Scientist: The target is a GCN5 family acetyltransferase from an unclassified Marinomonas: MKEVKEGKAFLESKRLKLRQWQESDLVAFAKLNSDPKVMKFFPNPLGREQSDKLAERLKANISENAYGLWALELLESNTFIGFVGLNKVEVGTGIPDAPMVEIGWRLDASHWGKGYAPEAAKLALDYAFRELKLDEVYSFTSLLNEPSQRVMQKIGMQNTNQDFDHGMLEEGHRLRRHCLYRISSDDWLLTK

The starting nanobody, numbered sequentially like the target, is: QVQLVESGGGLVQAGGSLRLSCAASGYIDGILQMGWYRQAPGKERELVAGIFLRSGSTYYADSVKGRFTISRDNAKNTVYLQMNSLKPEDTAVYYCAAAEGGVFFLYYWGQGTQVTVSS

Computed backbone of the complex, before any changes:
């Protein structure tokens, strides 16, 4: 384990910090949420107010649960570059094996291709298994989202072969069909 | 934030009807859909019905198809669940939910309203 996280406000790797949201993140977050390249695999880009309200919700979730979708900061420049983290998934969305904890990410396009998402995701997984003592973590995305599937594979997750239709999307929506990946605590700890 | 206020729950005999209401207030421009979920004692929360706010398309759990109808007031962000031919198996706390389009797994939940169907 890279760092003892009990009572900690953040997780840290060589290049990255996962931390609580702050007001200075909002402009950059709104920019990435309005970027069609970033939002290609989400229903719609977000406007500024919607983006700010999302950050406010993600901040509250971390405060309430001691985990969540953390703000992702590049240490070299103290630059906010997106979010990575864990989220509780409730039943009723058509997602197999819910309720569960998922791992997810969204990074600004100018920071893609540098291994940041896998690096940050591994911090979140280690926290999930060592600090939260979860038995397993899932991730899901549109079948069309091959880049995120590659990140899931790089962090050691395996495709469950339980493709599903996401209940938040209408029948016929281009993104409706999703894949489901999973990693167990045993599998994660064996790689350490 | 979005706030959801449910009303219309209560005690009803099998075969009867109830109509649930859910009024959404606050920042609602990013909400893709609203719906109803329920949780019976000792069971997990399950989907009952949903409506997509832009298209008006609806969907239902198999257990309620033909008996329940979800609808929306076009003039405001209020959804209704008309529950007909109620069965004891429909006894549960019913939650209004609103789904934000920016993150697929973020829901806003109401406090819930009890529906009890006596045999």
């Amino acid at each position: 384990m890279k760092e003892v996280k009990e009572g900690k406000a953040f997780l840290e790797s060589k290049r990255l910090k996962l931390r609580q949201w702050q007001e200075s993140d909002l402009v950059a977050f709104a920019k990435l949420n309005s970027d069609p390249k970033v939002m290609k695999f989400f229903p719609n880009p977000l406007g500024r107010e919607q983006s700010d309200k999302l950050a406010e919700r993600l901040k509250a979730n971390i405060s309430e649960n001691a985990y969540g979708l953390w703000a992702l900061e590049l240490l070299e420049s103290n630059t906010f570059i997106g979010f990575v983290g864990l989220n509780k998934v409730e039943v009723g969305t058509g997602i197999p094996d819910a309720p569960m904890v998922e791992i997810g990410w969204r990074l600004d396009a100018s920071h893609w291709g540098k291994g940041y998402a896998p690096e940050a995701a591994k911090l979140a997984l280690d926290y999930a298994f060592r600090e939260l003592k979860l038995d397993e973590v899932y991730s899901f995305t549109s079948l069309l989202n091959e880049p995120s599937q590659r990140v899931m594979q790089k962090i050691g997750m395996q495709n469950t072969n339980q493709d599903f239709d996401h209940g938040m999307l209408e029948e016929g929506h281009r993104l409706r069909r999703h894949c489901l990946y999973r990693i167990s605590s045993d599998d994660w700890l064996l790689t350490k | 934030q979005v706030q959801l206020v449910e009303s219309g729950g209560g005690l009803v005999q099998a075969g009867g009807s109830l109509r649930l209401s859910c009024a959404a207030s606050g920042y609602i421009d990013g909400i893709l859909q609203m719906g109803w979920y329920r949780q019976a004692p000792g069971k997990e929360r399950e989907l009952v019905a949903g409506i997509f706010l832009r298209s008006g398309s609806t969907y239902y759990a198999d257990s309620v198809k033909g008996r329940f109808t979800i609808s929306r007031d076009n003039a405001k962000n209020t959804v209704y669940l008309q529950m007909n031919s109620l069965k004891p198996e429909d006894t549960a706390v019913y939650y209004c939910a609103a789904a934000e389009g920016g993150v697929f797994f973020l829901y806003y939940w109401g406090q819930g309203t009890q529906v009890t169907v006596s045999s």

All structures and binding effects here are computed, not measured.

Scientist: What happens with the binder changes F52->G, Y59->H and L106->F?

Colleague: Predicted affinity is lower. In the baseline, F52 in CDR2 rests on target M168, L169 and E170, L106 in CDR3 meets target R57 and L58, and Y59 has no stable contact. Glycine removes a broad packing surface, which may matter, but the variant has no reliable pose to check.

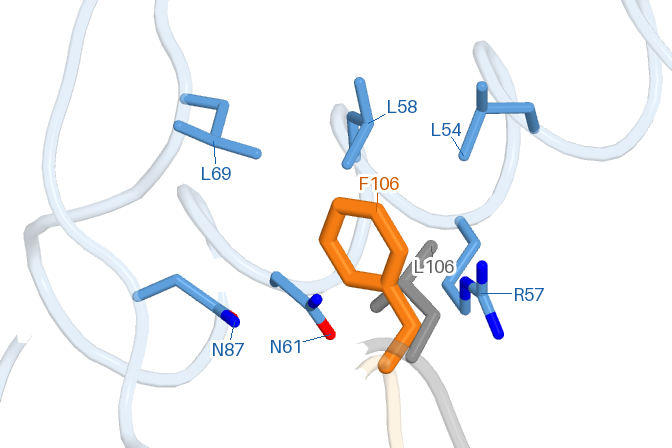
L106->F near target R57 and L58, with the old side chain gray, the new one orange and target residues blue. Throughout, dashed lines are the polar contacts of just the one model drawn; the text goes by what most predictions agree on, which may be fewer bonds.

Scientist: And Y27->M, Q33->N and S55->V?

Colleague: That is also a predicted loss. In CDR1, Y27 lies against target helix residues E49, Q50 and K53, and Q33 hydrogen-bonds to the target's G167 backbone. Valine cannot keep S55's hydrogen bond to target E170, though with the new pose uncertain, the cause stays open.

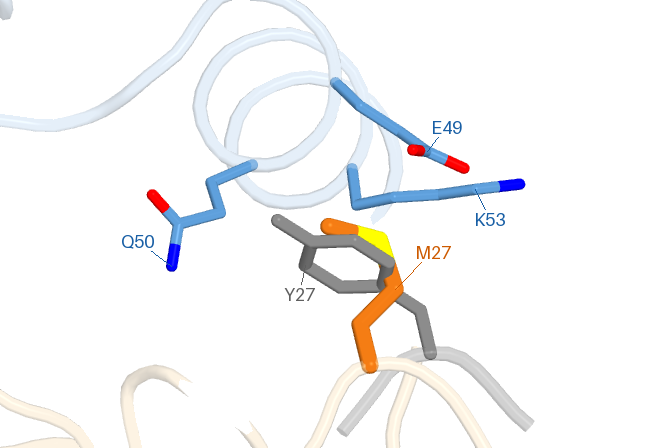
Y27->M beside target E49, Q50 and K53.

Scientist: What about Q33->N with F52->Y and A99->G?

Colleague: These are predicted to stabilize the complex, and they become the baseline. Y52 keeps the ring's packing and adds hydrogen bonding to the backbone of target G167 and L169, plausibly through its hydroxyl. N33 trades its hydrogen bond for packing on target M168, which G99 now only grazes. The credit could belong to any of them.

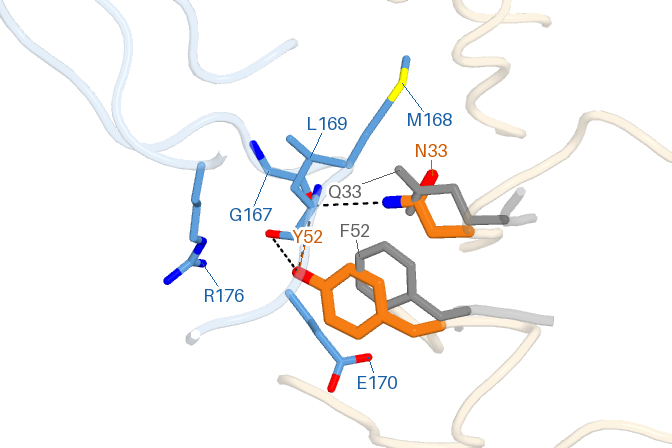
F52->Y and Q33->N at the target's G167 to E170 loop.

Scientist: How do D29->L, G99->V and Y107->F compare?

Colleague: Predicted affinity is essentially unchanged, so the baseline stays. V99 packs against target M168, F107 keeps the tyrosine's contacts with target T93 and M168, and position 29 still just brushes target Q50. Hydrogen bonds appear, including one from F107's backbone to target R57, but V103's to target R106 disappears, perhaps offsetting them.

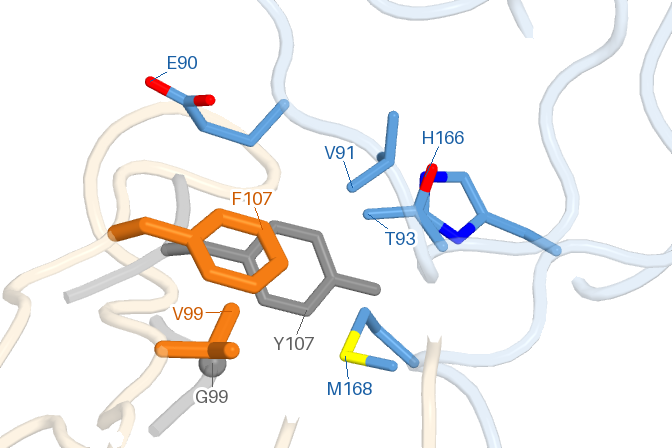
Y107->F and G99->V near target T93 and M168.

Scientist: Next, S57->R, Y59->H and F105->Y?

Colleague: They are computed to be neutral. The binder's new R57 forms a salt bridge with target E170, which serine scarcely reached, while H59 loses a marginal contact with target G167. Y105 covers the same target patch as phenylalanine. An added charge pair need not pay, possibly because water competes for both partners.

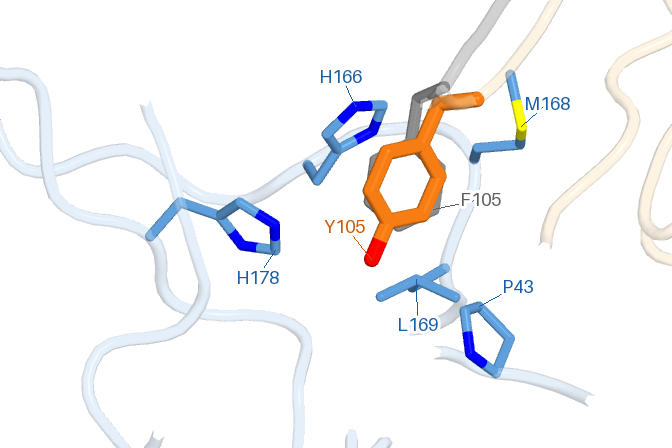
F105->Y among target P43, H166, M168, L169 and H178.

Scientist: What do N33->R, Y52->L and L106->F do?

Colleague: They bring a large predicted loss. No dependable pose emerges, but leucine lacks the ring and hydroxyl that Y52 offers the target's G167 to E170 loop. Arginine also puts a long, charged chain where N33 sat against target M168. L106's contact with target R57 may be disturbed too.

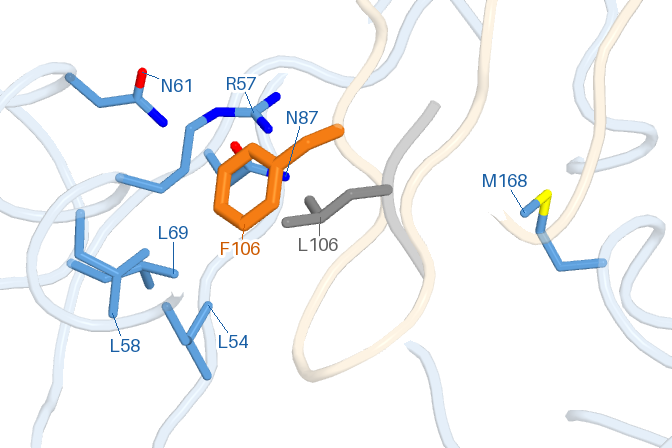
L106->F near target L54, R57 and L58.

Scientist: And L32->Y with Y52->I?

Colleague: The pair is expected to hurt. The binder shifts, and I52 has no lasting contact with the loop that Y52 held. In CDR1, position 32 moves from target P43 and M168 to T93 and M168. New contacts with target V91 and G92 apparently fail to compensate.

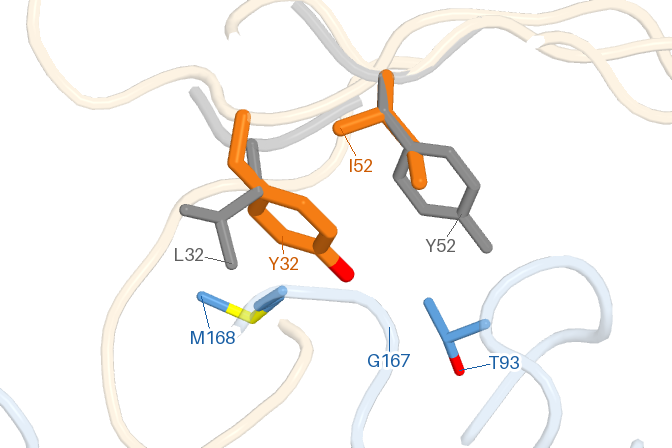
L32->Y and Y52->I near target T93, G167 and M168, with the old binder laid onto the new pose.

Scientist: How about F105->L and Y108->F, both in CDR3?

Colleague: Predicted affinity holds level. The smaller L105 keeps target P43, H166, M168 and L169 but loses H178. F108 still lies against target R57, without tyrosine's hydrogen bond. This suggests that packing matters more at these positions than that bond does.

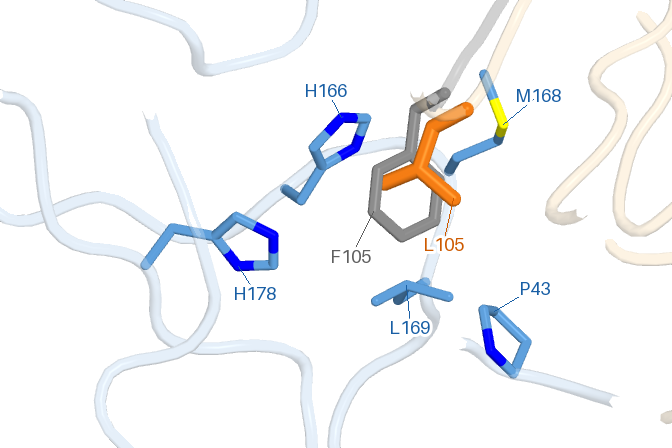
F105->L against target P43, H166, M168 and L169.

Scientist: What follows from L32->F and L106->S?

Colleague: They are predicted to destabilize the complex. F32 keeps target P43 but loses M168, and the short S106 hardly reaches target R57, where leucine packed. A rigid ring may fit position 32 less well than leucine, though neither change is isolated.

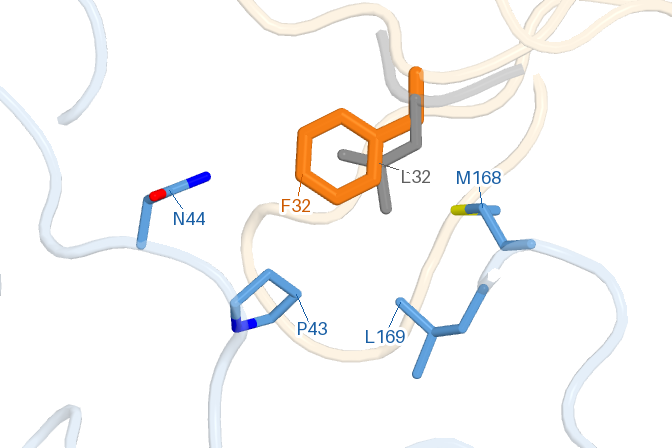
L32->F near target P43 and M168.

Scientist: And L32->I, Y52->G and Y59->A?

Colleague: Predicted affinity is much lower. The binder has no convincing placement. Glycine removes the entire side chain holding target G167 to E170, a likely contributor. Isoleucine also alters the shape that met target P43 and M168, whereas Y59 had little contact to lose.

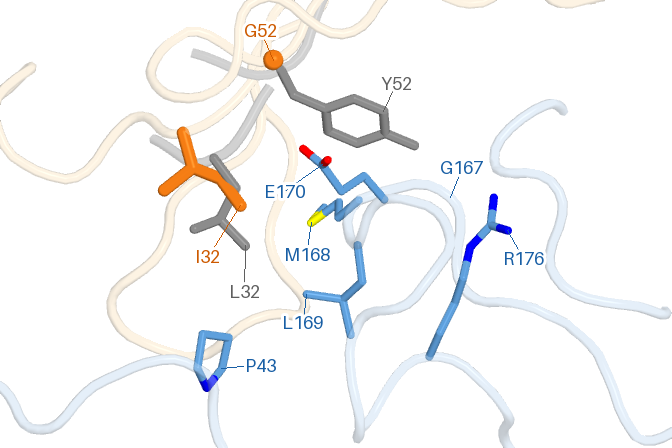
Y52->G and L32->I near target P43 and G167 to E170, with the variant laid onto the baseline pose.

Scientist: What if Y52->I comes with L106->M?

Colleague: There is no clear predicted gain or loss. The pose moves, and I52 leaves its target loop to skim target G92. Meanwhile, flexible M106 reaches target L58 as well as R57, and N33 hydrogen-bonds to the target's G92 backbone. A different arrangement can apparently make up for losing Y52. The baseline remains.

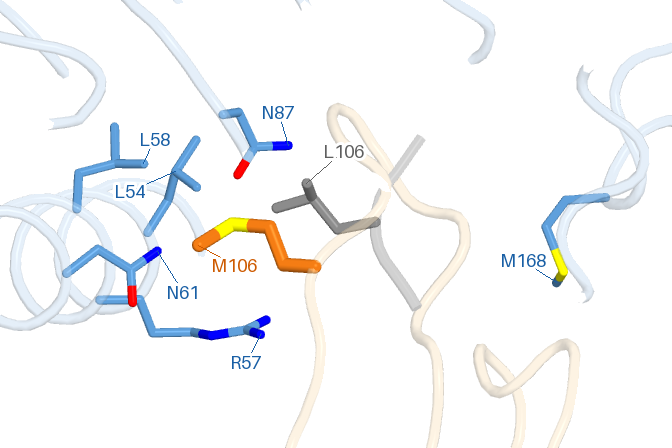
L106->M beside target R57 and L58.

Scientist: Then Y27->I, Y52->E and L106->S?

Colleague: These are computed to be strongly unfavorable. In the baseline pose, E52 would bring a negative charge near target E170, and position 27 would lose its ring against the target helix. Both are only possible causes, since the variant's own pose is unresolved.

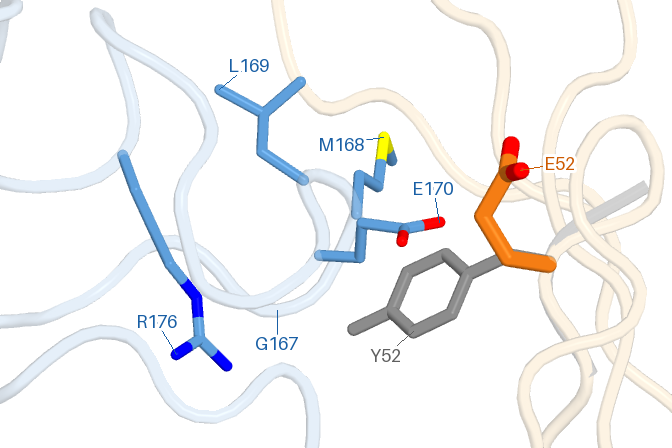
Y52->E near target G167 to E170, with the variant laid onto the baseline pose.

Scientist: What about I28->T, V103->Y and L106->T?

Colleague: Predicted affinity stays about the same. Position 28 makes no steady contact either way. Y103 keeps valine's packing on target L54, F83 and R106 but loses the backbone hydrogen bond to R106. T106 largely withdraws from target R57, so leucine's packing there looks dispensable in this combination.

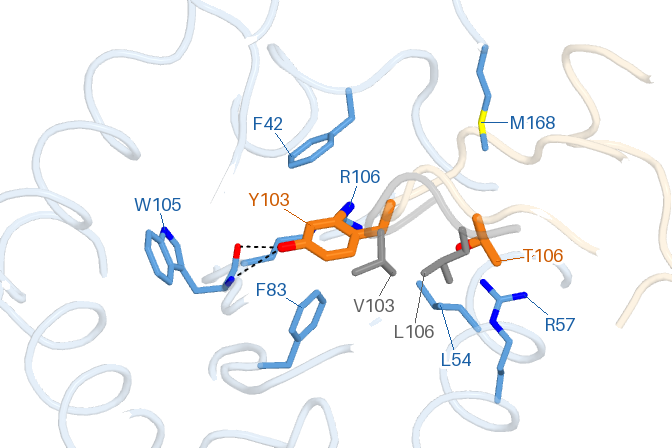
V103->Y and L106->T near target L54, R57, F83 and R106.

Scientist: And N33->E, G102->P and F105->Y?

Colleague: They are expected to hurt badly, and no trustworthy pose results. Proline restricts the CDR3 backbone where G102 hydrogen-bonds to target R106, and glutamate puts a charge where N33 met target M168. Y105 is tolerated in an earlier variant, so suspicion falls mainly on the other changes.

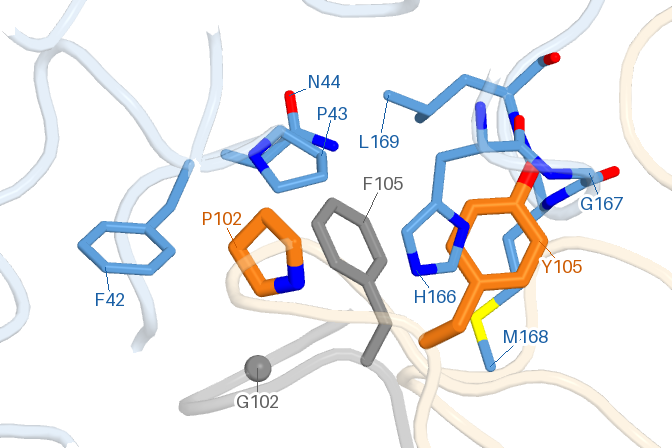
F105->Y and G102->P near target P43, H166 and M168, with the variant laid onto the baseline pose.

Scientist: How do G102->S, V103->Y and L106->S fare?

Colleague: They give a predicted gain and form the new baseline. S102 keeps the backbone hydrogen bond to target R106 and adds packing on target L46. Y103 lies against target L54 and L69, hydrophobic partners that suit a ring, while S106 has only glancing contacts. Y103 and S106 each appear earlier without a gain, so S102 or the combination may be responsible.

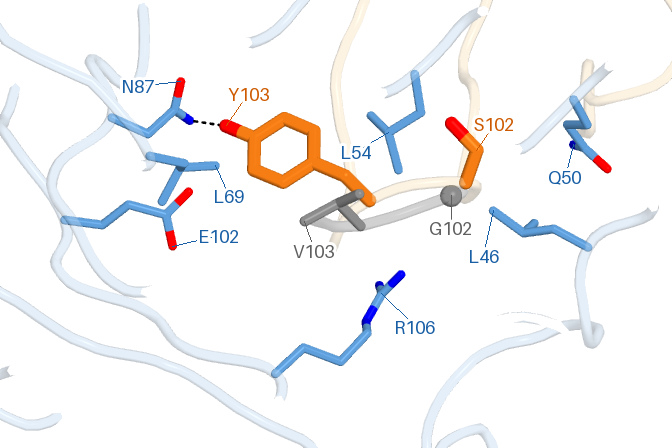
V103->Y and G102->S near target L46, L54, L69 and R106.

Scientist: What about E100->F and F104->M in CDR3?

Colleague: Predicted affinity is lower. F100 gives up the salt bridge to target R57 and only brushes target M168. The binder's F104 sat among target F42, L69, F83, E102, G104 and W105, and methionine loses the aromatic members of that group. A ring probably fills this pocket better, though either change could carry the cost.

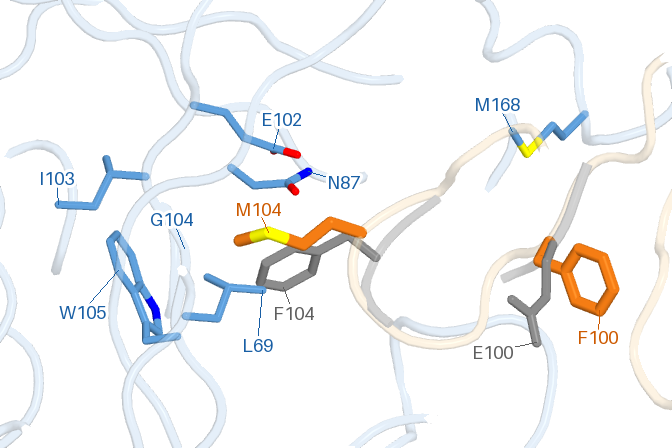
F104->M and E100->F near target L69, E102, W105 and M168.

Scientist: And G30->Y, N33->K and E100->W?

Colleague: That is a large predicted loss. Y30 gains packing on target Q50, and K33 hydrogen-bonds to the target's G167 backbone. However, W100 has no salt bridge to target R57, Y52 loses target M168, and S102 loses its bond to target R106. The added bulk may unsettle the fit.

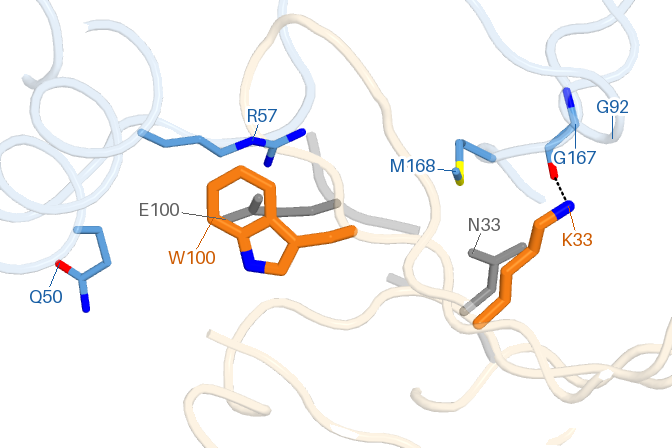
N33->K and E100->W near target R57, G167 and M168.

Scientist: What do S57->A and E100->D do?

Colleague: They are computed to be favorable and are carried forward. The contacts don't explain why. A57, like serine, hardly meets target E170, and the shorter D100 loses the salt bridge to target R57. That bridge thus seems unnecessary, and its absence alone is unlikely to explain the predicted losses with F100 and W100.

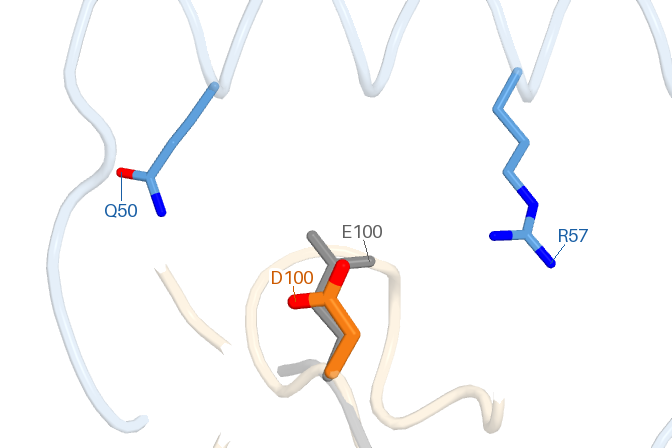
E100->D near target Q50 and R57.

Scientist: Which design comes out best overall?

Colleague: That one, which carries Q33->N, F52->Y, S57->A, A99->G, E100->D, G102->S, V103->Y and L106->S. Its predicted affinity is far higher than the starting design's, with moderate confidence in the modelled interface.

Its sequence is: QVQLVESGGGLVQAGGSLRLSCAASGYIDGILNMGWYRQAPGKERELVAGIYLRSGATYYADSVKGRFTISRDNAKNTVYLQMNSLKPEDTAVYYCAAGDGSYFFSYYWGQGTQVTVSS

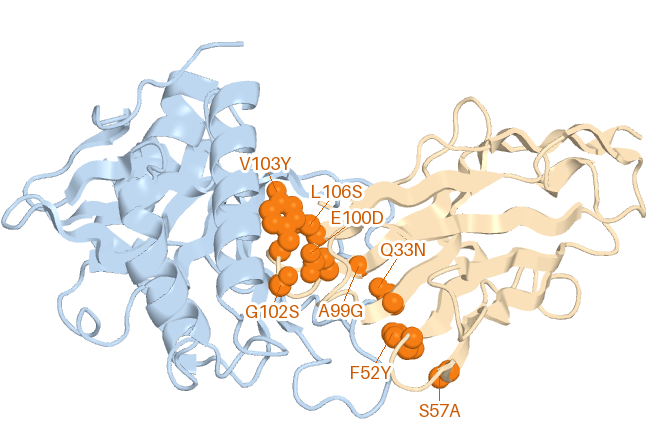
The final complex, with the target pale blue, the binder pale orange and side chains that differ from the start as orange spheres.

Scientist: So what does this target want from a binder?

Colleague: The predictions favor a close fit around the target's G167 to E170 loop. At binder position 52, tyrosine supplies both packing and hydrogen bonding, and no replacement for it comes with a gain. Leucine at 32 and neutral asparagine at 33 sit against target M168, while S55 hydrogen-bonds to target E170.

Along the target helix, they favor Y27 against E49 and Q50 and a ring at 108 against R57. In CDR3, they favor S102 beside target L46, together with Y103 and a small residue at 106. Y107 packs on target T93 and M168, and position 105 accepts leucine or a ring near target H166. F104 seems worth keeping, although its pocket contacts are not evident in the final model.

The predictions argue against charge at 33, glycine or glutamate at 52, rings at 32 or 100, and proline at 102. Each warning rests on changes made in combination. Salt bridges from binder positions 57 and 100 appear optional.